The target is a DUF2325 domain-containing protein from Nitrosomonadaceae, or possibly one domain of that protein.

Target sequence: MTALIVGGDYTQTLKRELLAYGLRRVEHWDGRQPRFAKRPIPNSARLVVILYDFVSHSVANALKQQANKNGVPLVFCRGSTHELRRKLESMELSRLPCHRLR

Starting sequence of the 86-residue minibinder: SSEEIIELLLRLARLLEEAIRRLRSGEADIEEILKMLDEIGKLFSKVVKKLEKSGGGSPKVKKMREILDERFEVFVDEAEEVFNNN

The target's site spans helices (His57, Ala60, Asn61, Lys64, Asn68, Arg86, Lys87), a strand (Leu74, Val75, Phe76) and loops (Arg32, Tyr52, Asp53, Phe54, Arg78). All structures and outcomes here are computed predictions, and none comes from an experiment. Each mutant is made from the best design so far and compared with it, and every mutation is in the binder.

## Mutant 1

What happens with asparagine in place of Leu34, in helix 2?

The mutant is far inferior by the score and is set aside. Leu34 rests against the target's His57 and Ala60, whereas the mutant has no reliable predicted placement. A polar amide is probably a poor substitute for this nonpolar contact.

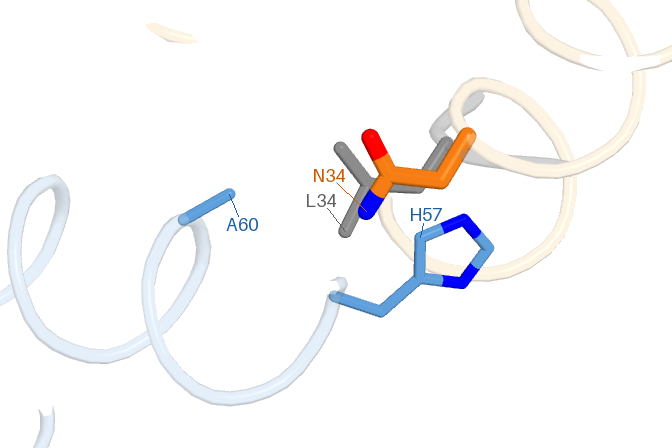
Asn34 overlaid on the earlier pose near His57 and Ala60, with the old side chain gray, the new one orange and target residues blue. The close-ups each come from a single predicted structure, whose polar contacts are dashed; the text counts only contacts that most of the models share.

## Mutant 2

How does helix 3 respond to glutamine in place of Glu80 and tyrosine in place of Phe83?

By the score, the pair is far inferior. Glu80 hydrogen-bonds to the backbone of the target's Phe76 and forms a salt bridge with Lys87, while Phe83 nestles among the target's Ala60, Lys64, Leu74 and Phe76. The mutant cannot be docked with confidence, and either the lost charge or the added hydroxyl could be responsible.

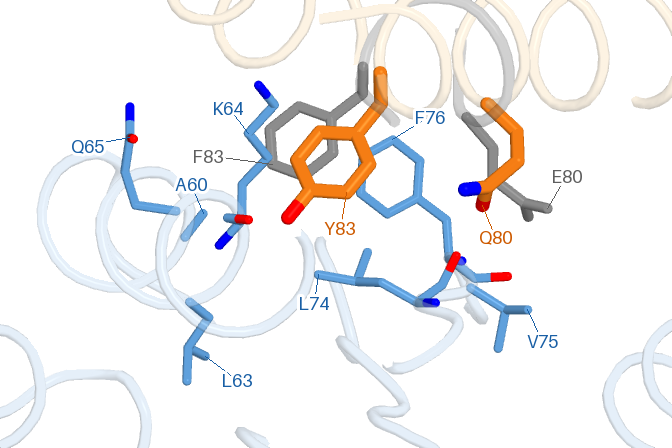
Gln80 and Tyr83 overlaid on the earlier pose near the target's Ala60, Lys64, Leu74 and Phe76.

## Mutant 3

What does methionine in place of Ile30 do in helix 2?

The score is about level, so Ile30 stays. Isoleucine only grazes the target's Asn61 and Lys64. Methionine lies more fully against Lys64, but this nonpolar contact apparently adds little.

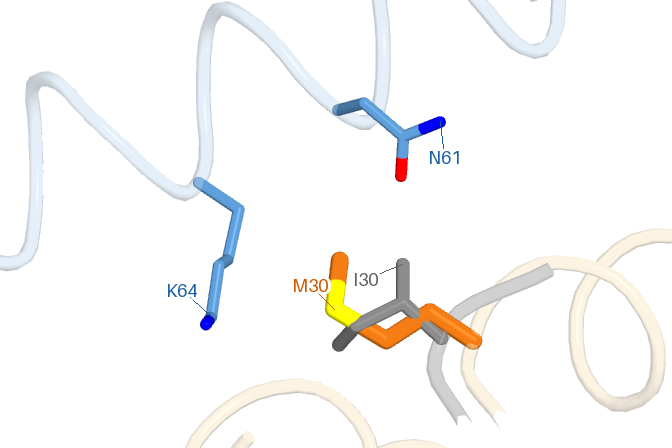
Methionine in place of Ile30, beside the target's Asn61 and Lys64.

## Mutant 4

What follows from glutamine in place of Phe72 with tyrosine in place of Phe83, both in helix 3?

This mutant is far inferior by the score. Phe72 merely brushes the target's Tyr52 and Arg78, whereas Phe83 is closely packed, and the model finds no convincing complex once both change. Tyr83 is shared with mutant 2, which makes it a suspect, though neither mutant isolates it.

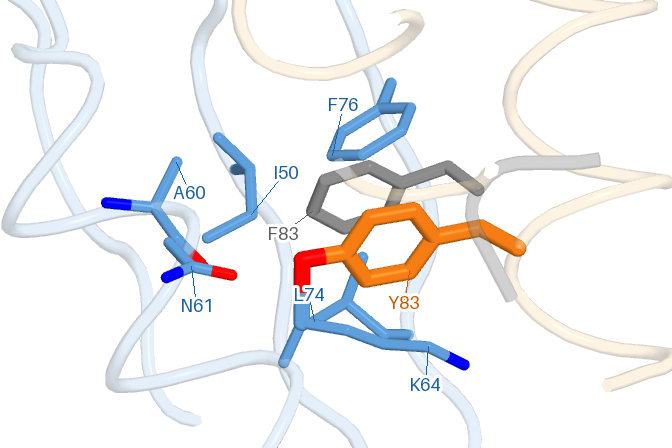
Tyrosine in place of Phe83, near the target's Ala60, Lys64, Leu74 and Phe76.

## Mutant 5

How does the binder fare with valine in place of Leu34 and valine in place of Glu80?

The score marks it as far inferior, and its placement is uncertain. At position 34, valine has less reach toward the target's His57 and Ala60. At position 80, it can supply neither the side-chain hydrogen bond to the target's Phe76 nor the charge for Lys87. Either loss could matter.

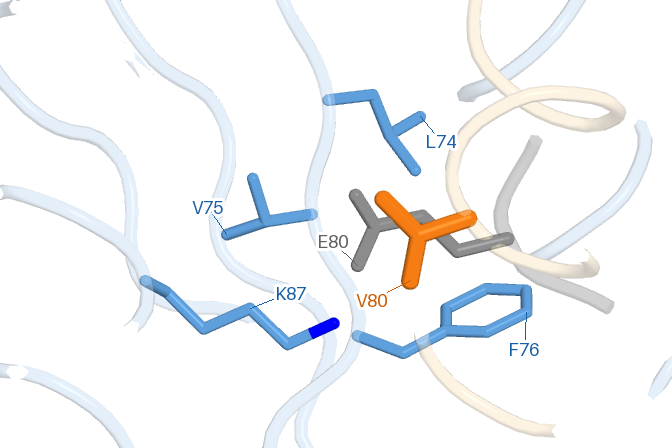
Val80 overlaid on the earlier pose near the target's Val75, Phe76 and Lys87.

## Mutant 6

What about leucine in place of Phe44, in helix 2, and tyrosine in place of Val76, in helix 3?

Together they are far inferior by the score. Phe44 has only slight contact with the target's Arg78, while Val76 fits against the target's Tyr52 and Phe76. Tyrosine may be too bulky there, but with two mutations and no dependable pose, that is conjecture.

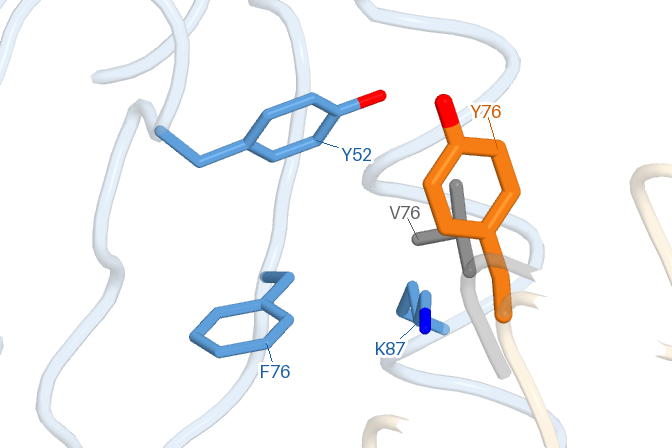
Tyr76 overlaid on the earlier pose near the target's Tyr52 and Phe76.

## Mutant 7

What comes of serine in place of Lys35, in helix 2, and asparagine in place of Glu73, in helix 3?

The mutant is superior by the score, and both mutations carry forward. Position 35 skims the target's His57 before and after. Asn73 gives up glutamate's salt bridge with the target's Arg86 and keeps only a faint contact. These contacts do not explain the gain.

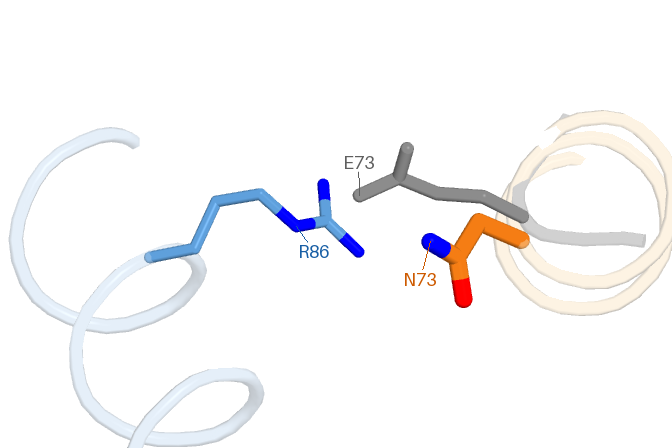
Asparagine in place of Glu73, beside the target's Arg86.

## Mutant 8

Does asparagine in place of Glu31, in helix 2, change the result?

The score is essentially unchanged, and the mutation is not adopted. Glu31 leans on the target's His57 and hydrogen-bonds to it, while Asn31 bonds to the target's Asn61 instead. The exchange seems an even one.

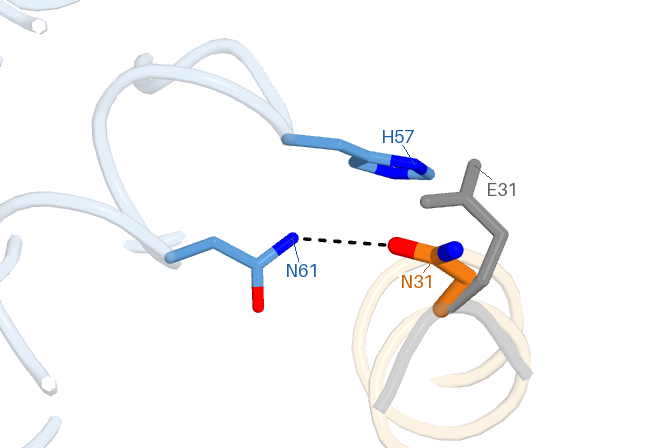
Asparagine in place of Glu31, near the target's His57 and Asn61.

## Mutant 9

What is the effect of aspartate in place of Ile30?

By the score it is superior, making this the best design so far. Isoleucine simply lies against the target's Lys64, but aspartate forms a salt bridge with it. The binder's Phe83 also gains a backbone hydrogen bond to that lysine. Since methionine made little difference here, the complementary charge is the likely advantage.

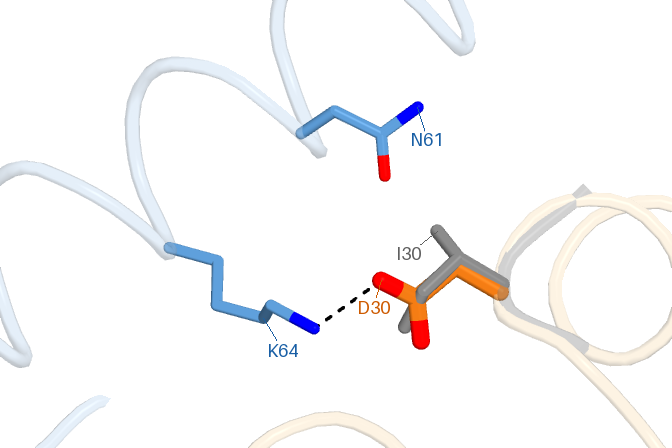
Aspartate in place of Ile30, near the target's Asn61 and Lys64.

## Mutant 10

How does methionine in place of Phe83 compare?

It is far inferior by the score, so Phe83 stays. Methionine keeps contact with the target's Lys64 and Phe76 and adds a backbone hydrogen bond to Asn68, but loses the packing against Ala60. A flexible chain probably fills this space less well than a broad, rigid ring.

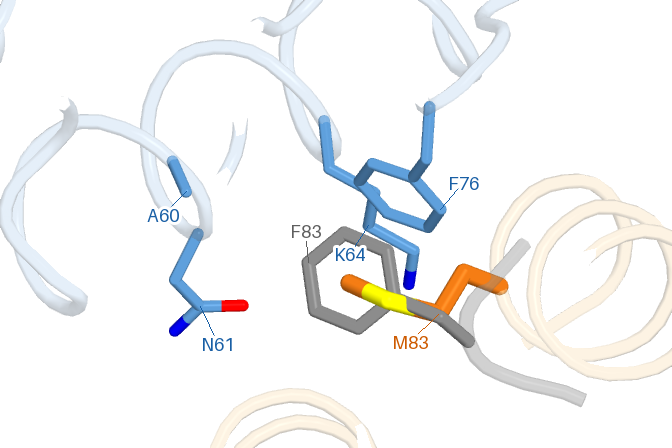
Methionine in place of Phe83, near the target's Ala60, Lys64 and Phe76.

## Mutant 11

What results from asparagine in place of Glu31, arginine in place of Ser45 and methionine in place of Phe72?

The combination is superior by the score, and all three are kept. In helix 2, Ser45 has no lasting target contact, whereas Arg45 reaches the target's Asp53 and Phe54, forming a salt bridge with the aspartate. Asn31 again trades the target's His57 for Asn61, and Met72 loosens the packing that Phe72 now has on the target's Arg78.

Elsewhere, the binder's Leu34 and Val76 gain contact with the target's Phe76, and the binder's Asp38 loses a hydrogen bond to the target's His57. Arg45 is a plausible source of the gain, but is not tested alone.

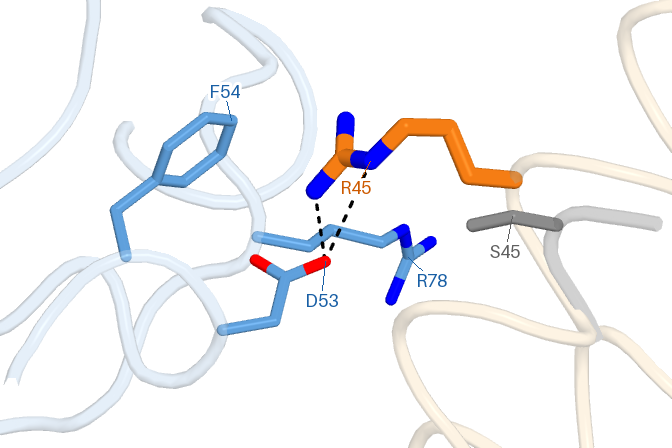
Arginine in place of Ser45, near the target's Asp53, Phe54 and Arg78.

## Mutant 12

What happens with isoleucine in place of Glu80?

A far inferior score rules it out. Isoleucine packs against the target's Tyr52, Phe76 and Cys77, but forfeits the hydrogen bond to the Phe76 backbone and the salt bridge with Lys87. The binder shifts, its helix 3 gaining contacts with the target's Arg78 while its Arg45 leaves the target's Phe54. Glutamate's polar links probably help fix the binder's position.

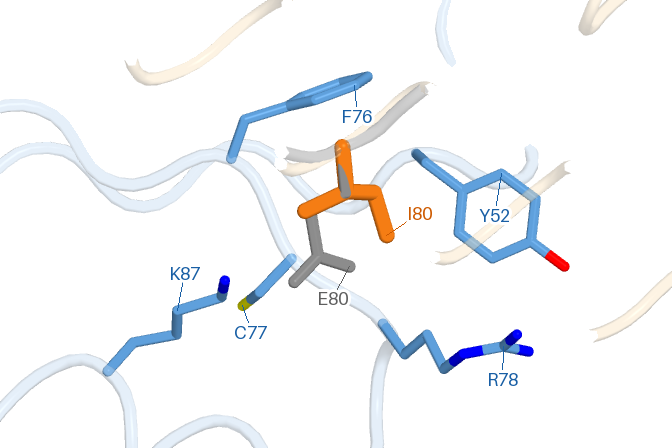
Isoleucine in place of Glu80, with the old binder overlaid on the new pose near the target's Tyr52, Phe76, Cys77 and Lys87.

## Mutant 13

Where do threonine in place of Ser35 and valine in place of Phe83 leave the design?

They leave it far inferior by the score. Threonine, like serine, hardly meets the target's His57. Val83 still touches the target's Lys64 and Phe76 but no longer Ala60, and the backbone hydrogen bonds from binder positions 83 and 86 to Lys64 disappear. The resemblance to mutant 10 suggests that losing the ring is the larger problem.

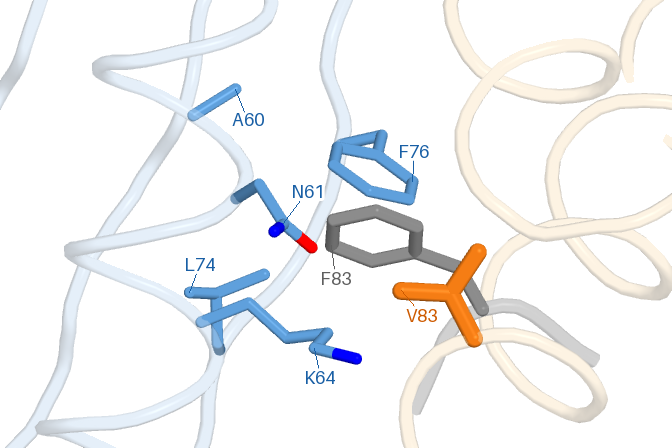
Valine in place of Phe83, near the target's Ala60, Lys64 and Phe76.

## Mutant 14

What do methionine in place of Ile20, in helix 1, and glutamate in place of Asp69, in helix 3, produce?

The score rates this mutant superior, and both mutations are retained. Neither original residue holds a steady target contact, nor does Met20. Glu69, one carbon longer than aspartate, reaches the target's Arg78 and forms a salt bridge. The binder's Asn73 switches from the target's Arg86 to a hydrogen bond with Arg78, and the binder's Asn31 and Ser35 engage the target's His57. The extra reach may explain the gain, although Met20 could contribute indirectly.

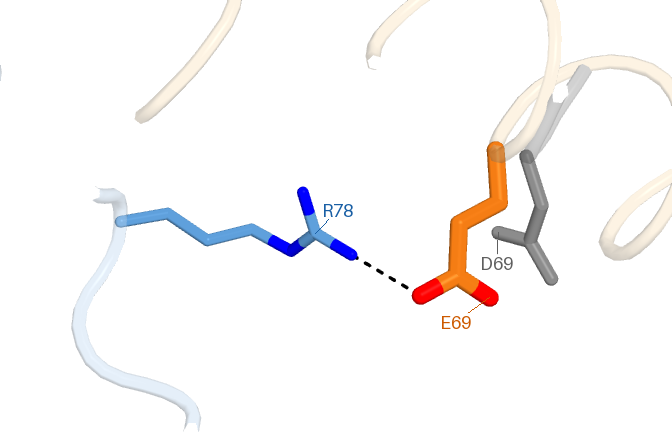
Glutamate in place of Asp69, beside the target's Arg78.

## Mutant 15

How does helix 2 respond to asparagine in place of Leu37 and methionine in place of Phe44?

The result is far inferior by the score. Leu37 packs against the target's Tyr52 and Phe76, but asparagine keeps only Tyr52. Met44 loses the contact that Phe44 now makes with the target's Arg78, and the binder's Asn31 and Ser35 release the target's His57. Reduced packing at either mutated position could account for the drop.

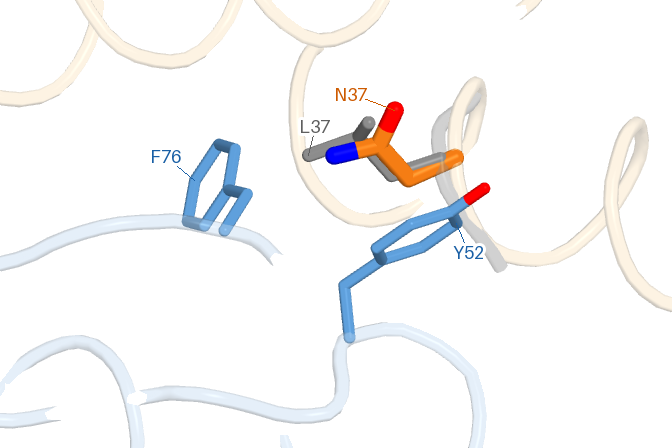
Asparagine in place of Leu37, near the target's Tyr52 and Phe76.

## Mutant 16

What about glutamate in place of Leu37 with methionine in place of Phe83?

By the score, this is far inferior, and no trustworthy pose emerges. Both original residues cover the target's Phe76. A charge beside that ring is probably costly, but Met83 already fared badly alone, so glutamate's share is unknown.

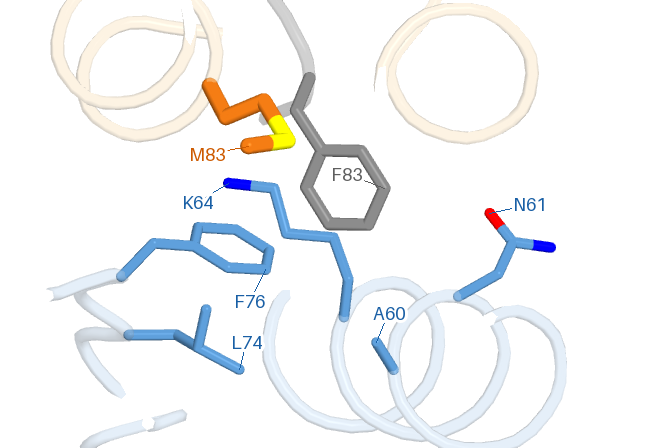
Methionine in place of Phe83, near the target's Ala60, Lys64, Leu74 and Phe76.

## Mutant 17

What follows from tryptophan in place of Asn73 and valine in place of Phe83?

The mutant proves far inferior by the score. Asn73 hydrogen-bonds to the target's Arg78, a role that bulky tryptophan is unlikely to fill, and valine is much smaller than the ring that spans the target's Ala60, Lys64, Leu74 and Phe76. The modelled complex is too uncertain to show which matters more.

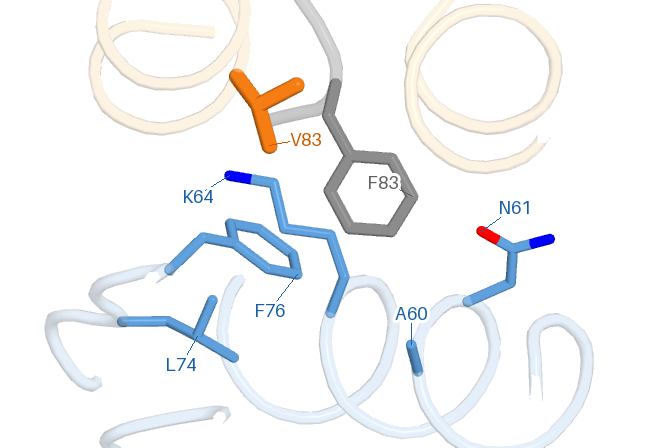
Valine in place of Phe83, near the target's Ala60, Lys64, Leu74 and Phe76.

## Mutant 18

How does the binder fare with lysine in place of Leu37, leucine in place of Arg45 and glutamine in place of Asn84?

Its score is far inferior, and its docking is unresolved. Lys37 puts a charge where leucine meets the target's Tyr52 and Phe76, and Leu45 cannot pair with the target's Asp53. In helix 3, the longer Gln84 may disturb asparagine's hydrogen bond to the backbone of the target's Leu74. These effects cannot be separated.

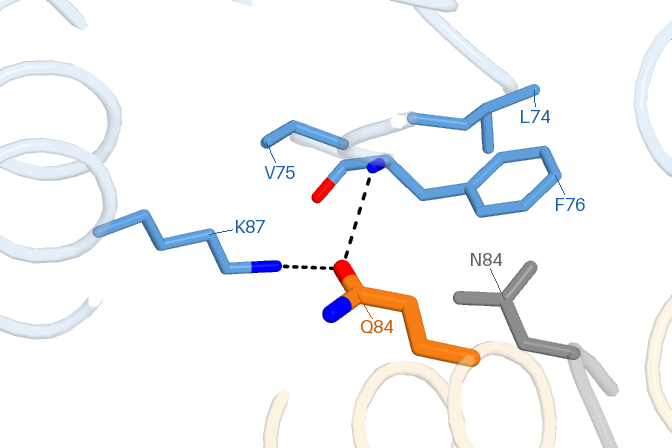
Glutamine in place of Asn84, near the target's Leu74, Val75 and Phe76.

## Mutant 19

What comes of arginine in place of Leu34 and arginine in place of Phe44?

The pair is far inferior by the score and is not kept. Arg34 still lies against the target's His57 and Ala60 and hydrogen-bonds to the backbone of Tyr52 and Val55, but loses leucine's contact with Phe76. Arg44 replaces packing on the target's Arg78 with a nearby like charge. Lost packing and repulsion may both outweigh the new bonds.

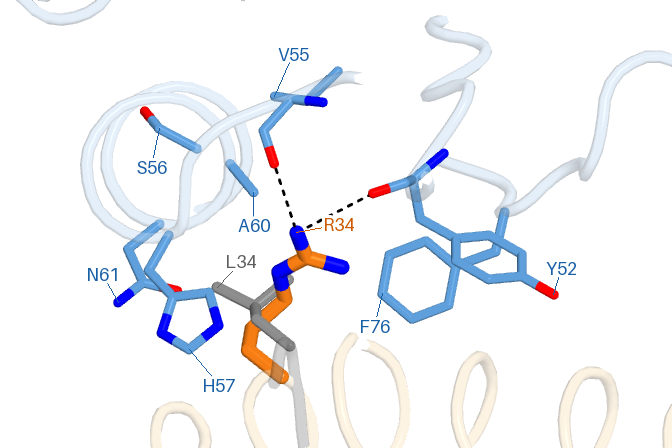
Arginine in place of Leu34, near the target's Tyr52, Val55, His57, Ala60 and Phe76.

## The overall best design

Mutant 14 is the overall best, far superior to the start by the score and with a confidently predicted interface. It carries Met20, Asp30, Asn31, Ser35, Arg45, Glu69, Met72 and Asn73.

Its sequence: SSEEIIELLLRLARLLEEAMRRLRSGEADDNEILSMLDEIGKLFRKVVKKLEKSGGGSPKVKKMREILEERMNVFVDEAEEVFNNN

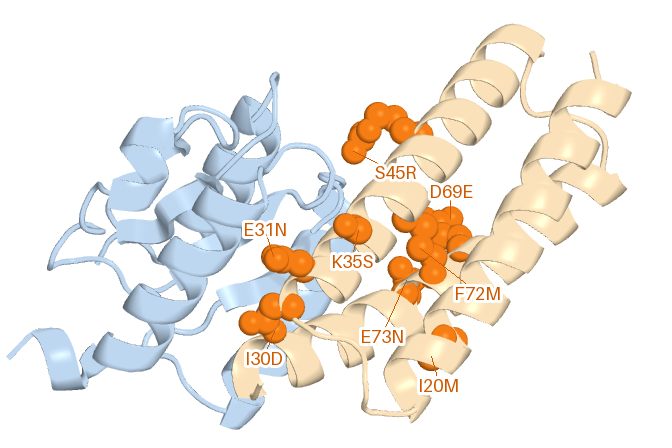
The whole final complex, with the target pale blue, the binder pale orange and side chains that differ from the start as orange spheres.

## What this target wants

The predictions favor a nonpolar center, with the binder's Leu34, Leu37, Val76 and Phe83 gathered around the target's Phe76 and the nearby Tyr52 and Ala60. Single mutations support leucine at 34 and phenylalanine at 83. The case for Leu37 and Val76, and for Phe44 against the target's Arg78, rests on combined mutations.

Around that center, the predictions favor matched charges. The binder's Glu80 pairs with the target's Lys87 and Phe76 backbone, and the binder's Asp30 with the target's Lys64, each backed by a single mutation. With less direct evidence, the model also favors a long positive side chain at 45 for the target's Asp53 and glutamate at 69 for its Arg78. The binder's Asp77 and Asn84 keep their links to the target's Arg86 and Lys87 and to its Leu74 backbone, respectively.

For predicted binding, avoid polar or charged residues at 34 and 37, a bulky ring at 76, a nonpolar residue at 80, any of the tried replacements for Phe83, and a positive charge at 44.